Mutating a minibinder against phosphoribosylanthranilate isomerase

The binder covers a patch of strands and loops where hydrophobic side chains lie among positively charged ones. This surface belongs to N-(5'-phosphoribosyl)anthranilate isomerase from Verrucomicrobiota, an enzyme of tryptophan biosynthesis.

Target sequence: MCGLTSLRDARYAEQCGADYLGFILHRRSPRFVSPERFFEMRPALPPQKKVAVVVEPDEELLGEMLEAGFDFFQVHFRHTVEPALLRHWSTALRGERLWLAPKLPPGEDVPEAWFPLCAAVMLDTFSPDKFGGTGEVGDWAKFARHRVRYPTQQWILAGGLGPDNIGEAVRASGARFVDVNSGVEAAPGVKDLRKLERFTAELARARAALA

Starting 70-residue binder: MAKIKFTPEERKKYEEMLKQLGAEPKDESDEELAARAIEVALNSPEAAKKPDIAWQILLDMEFKELEAKQ

Modelled complex:
Amino acid sequence: MCGLTSLRDARYAEQCGADYLGFILHRRSPRFVSPERFFEMRPALPPQKKVAVVVEPDEELLGEMLEAGFDFFQVHFRHTVEPALLRHWSTALRGERLWLAPKLPPGEDVPEAWFPLCAAVMLDTFSPDKFGGTGEVGDWAKFARHRVRYPTQQWILAGGLGPDNIGEAVRASGARFVDVNSGVEAAPGVKDLRKLERFTAELARARAALA
Amino acid sequence: MAKIKFTPEERKKYEEMLKQLGAEPKDESDEELAARAIEVALNSPEAAKKPDIAWQILLDMEFKELEAKQ
Repeated sequence: MCGLTSLRDARYAEQCGADYLGFILHRRSPRFVSPERFFEMRPALPPQKKVAVVVEPDEELLGEMLEAGFDFFQVHFRHTVEPALLRHWSTALRGERLWLAPKLPPGEDVPEAWFPLCAAVMLDTFSPDKFGGTGEVGDWAKFARHRVRYPTQQWILAGGLGPDNIGEAVRASGARFVDVNSGVEAAPGVKDLRKLERFTAELARARAALA
Repeated sequence: MAKIKFTPEERKKYEEMLKQLGAEPKDESDEELAARAIEVALNSPEAAKKPDIAWQILLDMEFKELEAKQ
């Protein structure tokens, strides 16, 4: 569960069986939570693992989020960043806590060189251009190909998931680990318990059908 | 100061995303389009209803700013 801004919504996520609680540390996000605010919230948060969601963090942010007490770090980045920067993030955050979230062109695959650097790779299959041009139709298939080809790598499916599409998304992608944000919100940064309950019910049905 | 640049294909993409957020295309420079895209993603009532599109705009504009700085 990503984009949490309040203790209430963290509680909803826990009640619905979320394994991870994600907090966006990007100042431009309407769901921004500062490292200091997270630190203040932390004693009252549910026991689930806490994920810092960041965009190409600099040295200052790396230090702040390490001090704030997150368990995992989801790093969004351009696929064109220097390999040395990926290695730096892996070293600084420790690779077993690092989730790489690349912005990949539709025709490009995840380089194998990234796998030793992280614990998981997140693929965002949301197409802002739902009317073509981004390869949205094939994005769940791309996820499935990576998962099958590299079965020892942890893969996280993200992007526009909600109650109305999670069943098809799981069937088409084979994803075992999913991320949800806006598809379960009543308003930006405010979670909707009914949508959360629907999402988890549809996810459970899809997983049962695959078993 | 570094300048944001879009390919023609990128301009079409972002103009279409903005249209989905209720903002019609304008005759504007790449820098003006980037600034307006951020404004719409943060403040538009339609962006509140389509937060995945808004997030992708904010993320892509951040990446464009990082590219421009090199």

All structures and changes in binding here are computed predictions, not measurements. Each mutant is made from, and compared with, the best design so far, called the parent. Residues belong to the binder unless marked as the target's.

1. Problem: Is predicted binding to the target diminished in the K50N mutant? Solution: No, it is essentially undiminished. K50 sits in a loop with no lasting hold on the target, and asparagine only grazes target G133. So little contact probably leaves little to gain or lose. The parent stays.

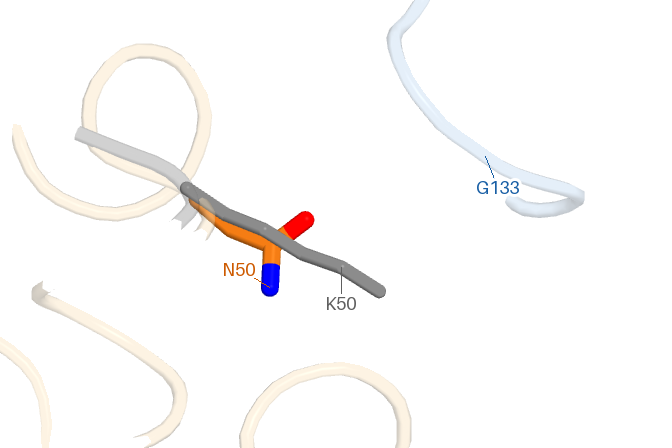
K50N near target G133, with the old side chain in gray, the new in orange and target residues in blue. Dashes in these pictures mark polar contacts in a single prediction; the text follows the consensus of the predictions, so the two can differ.

2. Problem: Sort I53F into one of three predicted bins: stronger binder, weaker binder, or no change. Solution: No appreciable change. In helix 4, either hydrophobic side chain rests against target F126. Elsewhere D52, F63 and E67 lose touch with target F126, H76 and R78, respectively, at no evident net cost. The mutation is not kept.

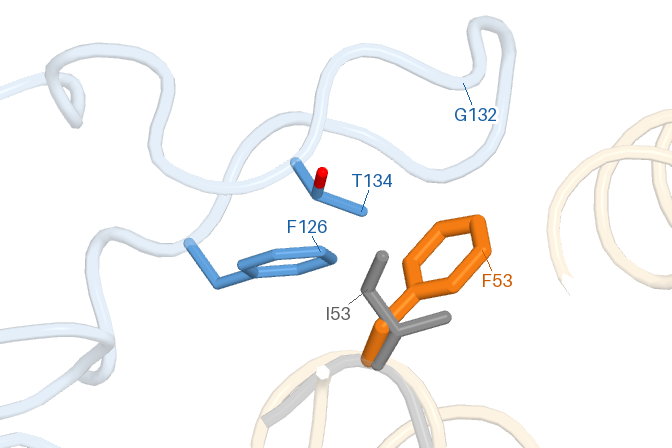
I53F beside target F126, G132 and T134.

3. Problem: If L59F, D60N and F63W were the only differences from the parent, would predicted binding remain the same? Solution: No, it would decrease. In the parent's helix 4, L59 touches target V55, D60 forms a salt bridge with target K103, and F63 nestles among target V55, E56, H76, F77, R78 and K103. The mutant cannot be placed reliably. Crowding or the missing charge could be responsible, and all three mutations are dropped.

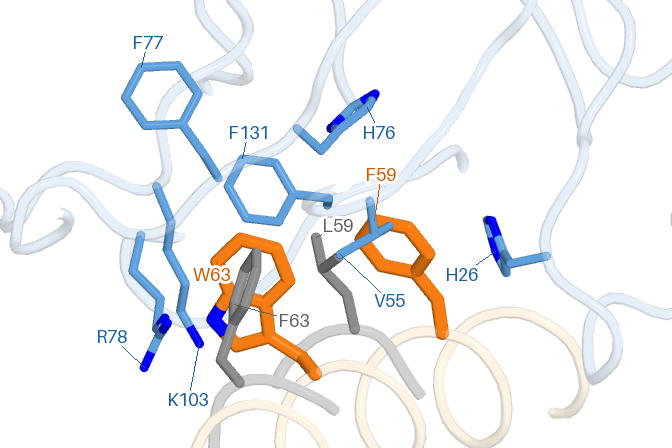
F63W and L59F among target V55, H76, F77, R78 and K103.

4. Problem: Is the L58R mutant predicted to bind less or more avidly than the parent? Solution: Less avidly. L58, in helix 4, lies against target R28. With arginine there, no dependable bound arrangement emerges, plausibly because it brings one positive charge up to another. Leucine stays.

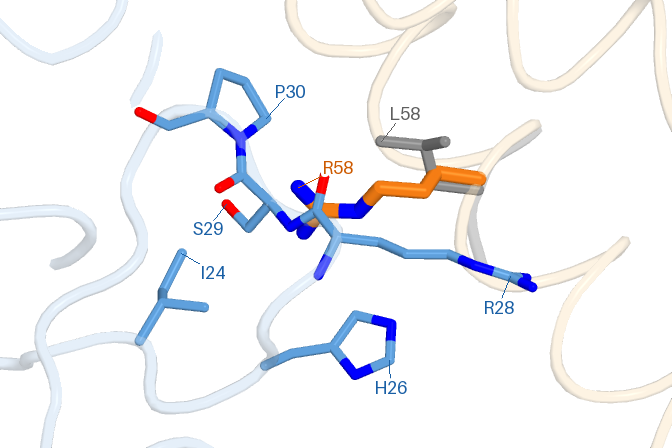
L58R overlaid on the parent's pose, near target H26, R28 and S29.

5. Problem: Is predicted binding diminished in the L58V mutant? Solution: No, it is enhanced. Valine keeps the nonpolar contact with target R28. Meanwhile L42 gains contact with target S29 and P30, and D52 hydrogen-bonds to the backbone of target G160, although E67 leaves target R78. The benefit may come from a small resettling of the binder more than from valine's own contact. This mutant becomes the parent.

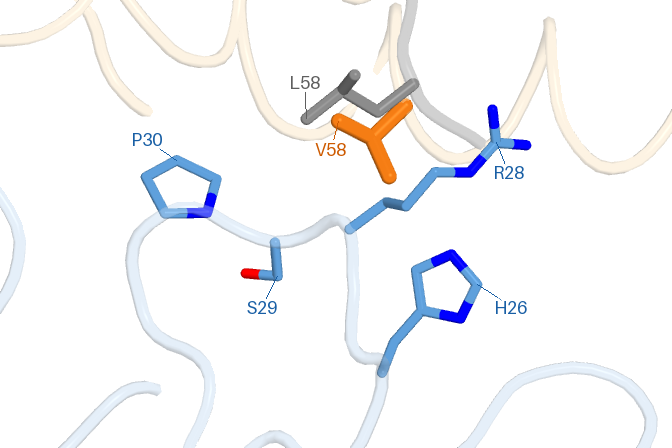
L58V facing target H26, R28, S29 and P30.

6. Problem: Does the combination of Q20I, L42Q and I53L belong with the predicted stronger binders, the weaker ones, or the unchanged? Solution: The stronger binders, by a wide margin. In helix 1, position 20 trades a hydrogen bond to the backbone of target F131 for nonpolar contact with that residue. In helix 2, position 42 does the reverse, giving up packing along target R28, S29 and P30 for a hydrogen bond to the R28 backbone. L53 keeps target F126 and adds F131, while W55 reaches target V55. Hydrophobic groups suit the aromatic residues and an amide suits exposed backbone, but the credit cannot be divided. All three carry forward.

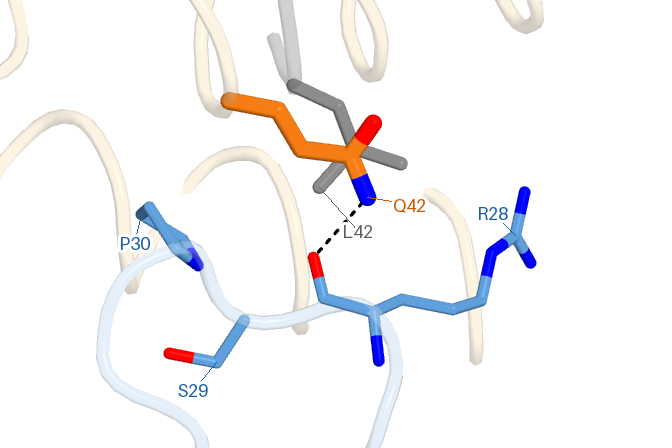
L42Q alongside target R28, S29 and P30.

7. Problem: With K3G, I38V and V58L as the only differences, would modelled binding remain the same? Solution: No, it would increase. Loop position 3 has no steady partner either way, and the shorter V38 in helix 2 now only brushes target R28. The restored L58 spans target R28 and S29, while W55 loses S29. Q56 gains hydrogen bonds to target K103 and D124, and K13 no longer sits near the like charge of target K103. These shifts may explain the gain, though no mutation is isolated, so leucine need not be better than valine at 58. This is the new parent.

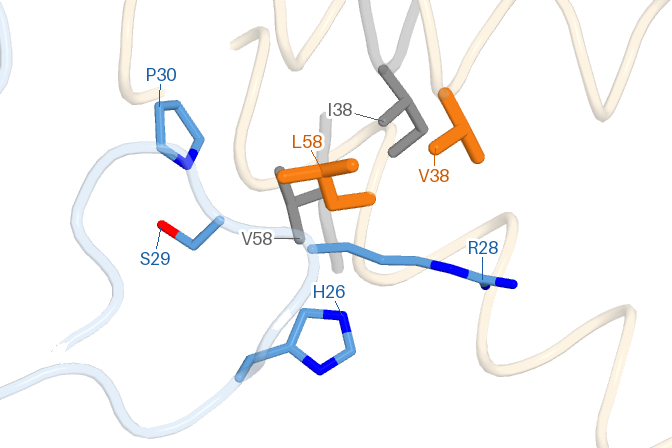
V58L and I38V around target H26, R28, S29 and P30.

8. Problem: Is a mutant carrying Q56Y, F63H and L66Q expected to bind less or more avidly? Solution: Far less avidly. In the parent's helix 4, Q56 hydrogen-bonds to target K103 and D124, F63 fills the site around target H76 and F77, and L66 leans on target E56 and R78. The mutant has no trustworthy docked structure. A bulky ring may fit poorly at 56, and more polar residues may pack poorly at 63 and 66. None is retained.

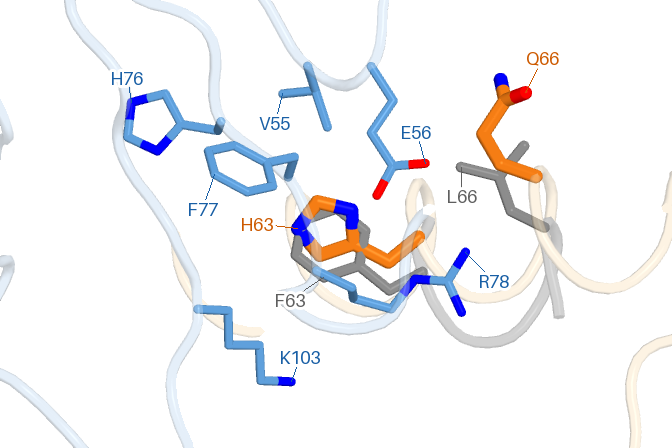
F63H and L66Q near target V55, E56, H76, F77 and R78.

9. Problem: Is computed binding diminished in the W55F mutant? Solution: Yes, greatly. The tryptophan in helix 4 reaches target I24, H26, V55 and H76, whereas phenylalanine keeps only H76. L58 also loses target S29. Since this mutation comes alone, it suggests that being aromatic is not enough and that the site needs the breadth of the indole. Tryptophan stays.

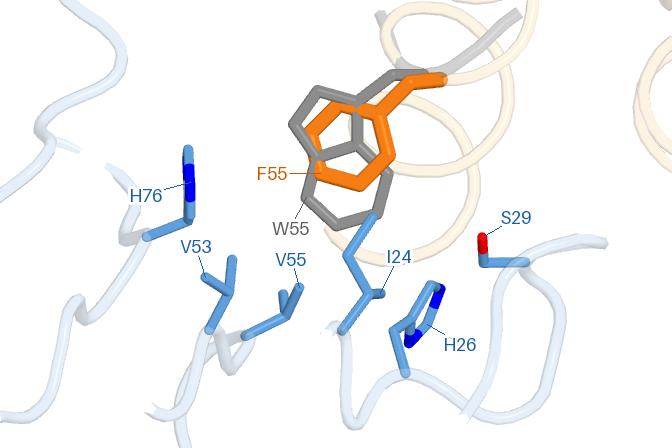
W55F among target I24, H26, V55 and H76.

10. Problem: Which predicted bin takes E67D: stronger, weaker, or no change? Solution: No change to speak of. E67, at the end of helix 4, barely reaches target R78, while aspartate forms a salt bridge with it. An ion pair at the rim may be worth little because water competes for both charges. The parent is unchanged.

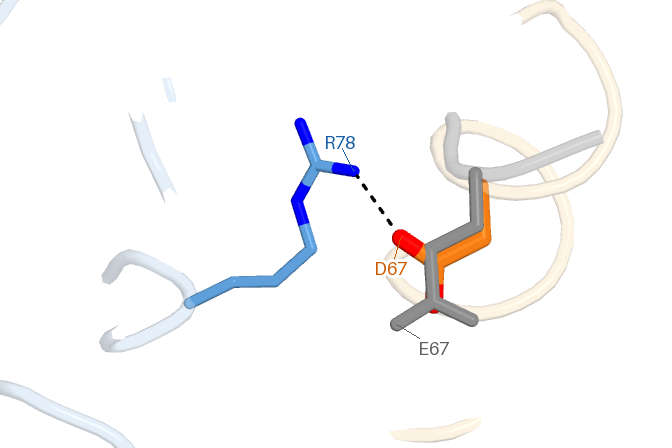
E67D beside target R78.

11. Problem: If E16K, I20L and A41P were the only differences, would predicted binding hold level? Solution: No, it would decrease. In helix 1, position 16 loses a faint contact with target F131, while L20 rests on F131, which I20 does not steadily touch in this parent. Position 41 skims target P30 before and after. V38 and E67 gain contact with target R28 and R78, respectively, and L58 loses target S29. The contacts do not clearly explain the decline, though proline might disturb helix 2. The set is discarded.

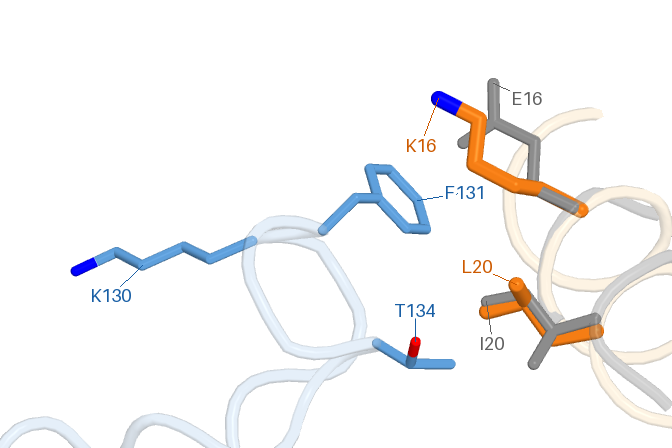
I20L and E16K near target K130, F131 and T134.

12. Problem: Is the W55S, F63Y and L66H mutant predicted to bind less or more avidly than the parent? Solution: Much less avidly. Serine abandons the tryptophan's site and merely grazes target R31. Y63 keeps most of phenylalanine's contacts and hydrogen-bonds to the backbone of target F77, while H66 keeps target E56 but loses R78. D52 lets go of target G160, and Q56 loses its bond to target K103. Given W55F, losing tryptophan is the likeliest cause, though the other mutations are not cleared. The parent stands.

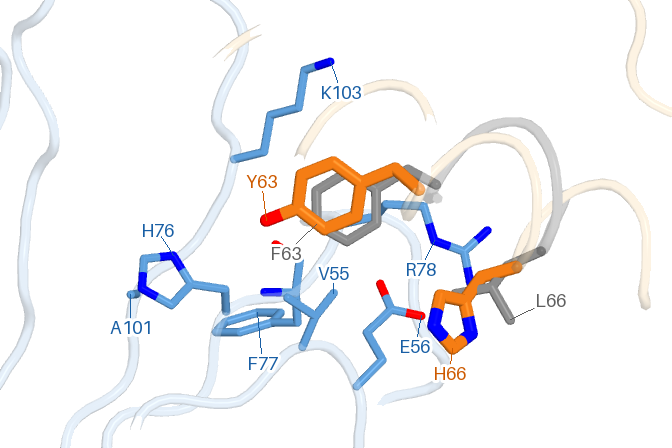
F63Y and L66H among target V55, E56, H76, F77 and R78.

13. Problem: Is predicted binding diminished by P51Q, D60N and L66E together? Solution: Yes, sharply. P51, at the start of helix 4, touches target R31 and S182, but glutamine keeps only R31. N60 reduces the salt bridge with target K103 to a hydrogen bond. E66 keeps target R78 but leaves target E56, perhaps repelled by its charge. L58 loses target R28 and S29, and E62 swaps packing for a hydrogen bond at target H26. Several losses may add up, and nothing is kept.

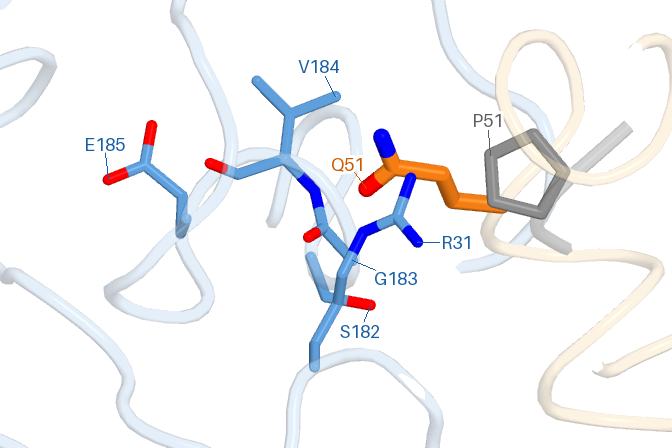
P51Q near target R31, S182 and E185.

14. Problem: Sort the K12M, P51T and L59F mutant by predicted binding: stronger, weaker, or unchanged. Solution: Much weaker. K12 in helix 1 has no regular target partner, whereas P51 meets target R31 and S182, and L59 fits against target V55 and H76. No convincing complex is found for the mutant. The two interface mutations are the natural suspects, but neither is tested alone. The parent remains.

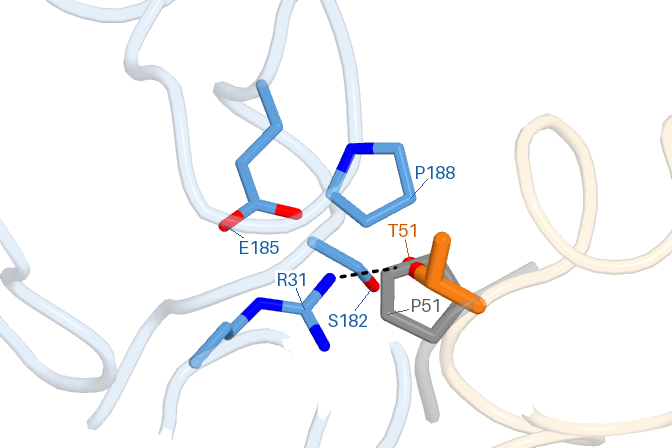
P51T near target R31, S182, E185 and P188.

15. Problem: Would modelled binding remain the same with P8E, A48F and P51L? Solution: No, it would decrease. Position 8 in helix 1 stays clear of the target, and position 48 in helix 3 touches target P188 with either side chain. L51 keeps target R31 and S182 and adds E185. I20 gains target T134, while L58 loses target S29. The contacts alone do not account for the drop. Proline may help by shaping the start of helix 4, which would fit all three mutants that replace it. These mutations are dropped.

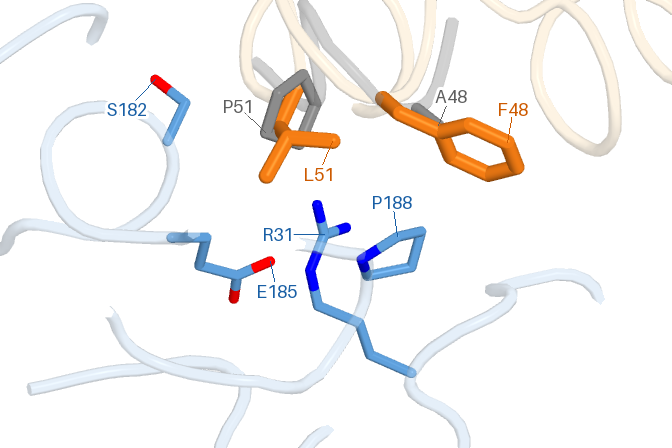
P51L and A48F beside target R31, S182, E185 and P188.

The best design overall is mutant 7, which has a confidently modelled interface and is predicted to bind far better than the start. It carries K3G, Q20I, I38V, L42Q and I53L, with position 58 back at leucine.

Final sequence: MAGIKFTPEERKKYEEMLKILGAEPKDESDEELAARAVEVAQNSPEAAKKPDLAWQILLDMEFKELEAKQ

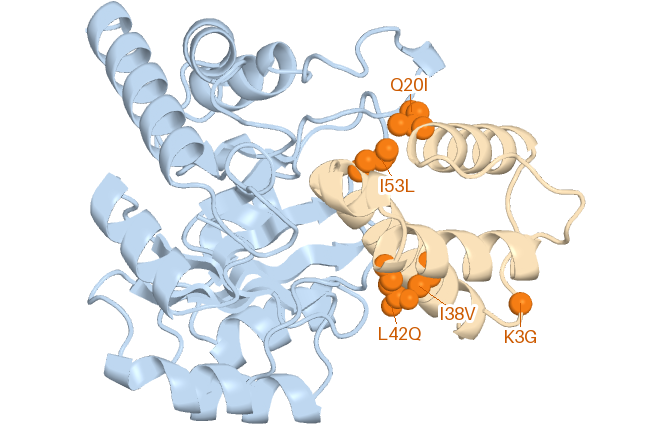
The final complex, with the target in pale blue, the binder in pale orange and side chains that differ from the start as orange spheres.

The predictions favor an interface carried by helix 4. Its hydrophobic face has tryptophan at 55 against target I24, H26, V55 and H76, leucine or valine at 58 against target R28, leucine at 59 against target V55 and H76, phenylalanine at 63 beside target F77, and leucine at 66 against target E56 and R78. Around it, polar side chains match the target: D60 pairs with target K103, E62 and E65 with target R28, Q56 bonds to target K103 and D124, D52 to target G160 and S182, and Q42 to the target R28 backbone. P51 and A48 cover target S182 and P188, respectively.

The clearest things to avoid, by these predictions, are a smaller side chain at 55 and a positive charge at 58. Replacing P51, L59, D60, F63 or L66 also looks unfavorable, though only in combined mutants. The changes tried singly at 50, 53 and 67 are tolerated but bring no predicted gain.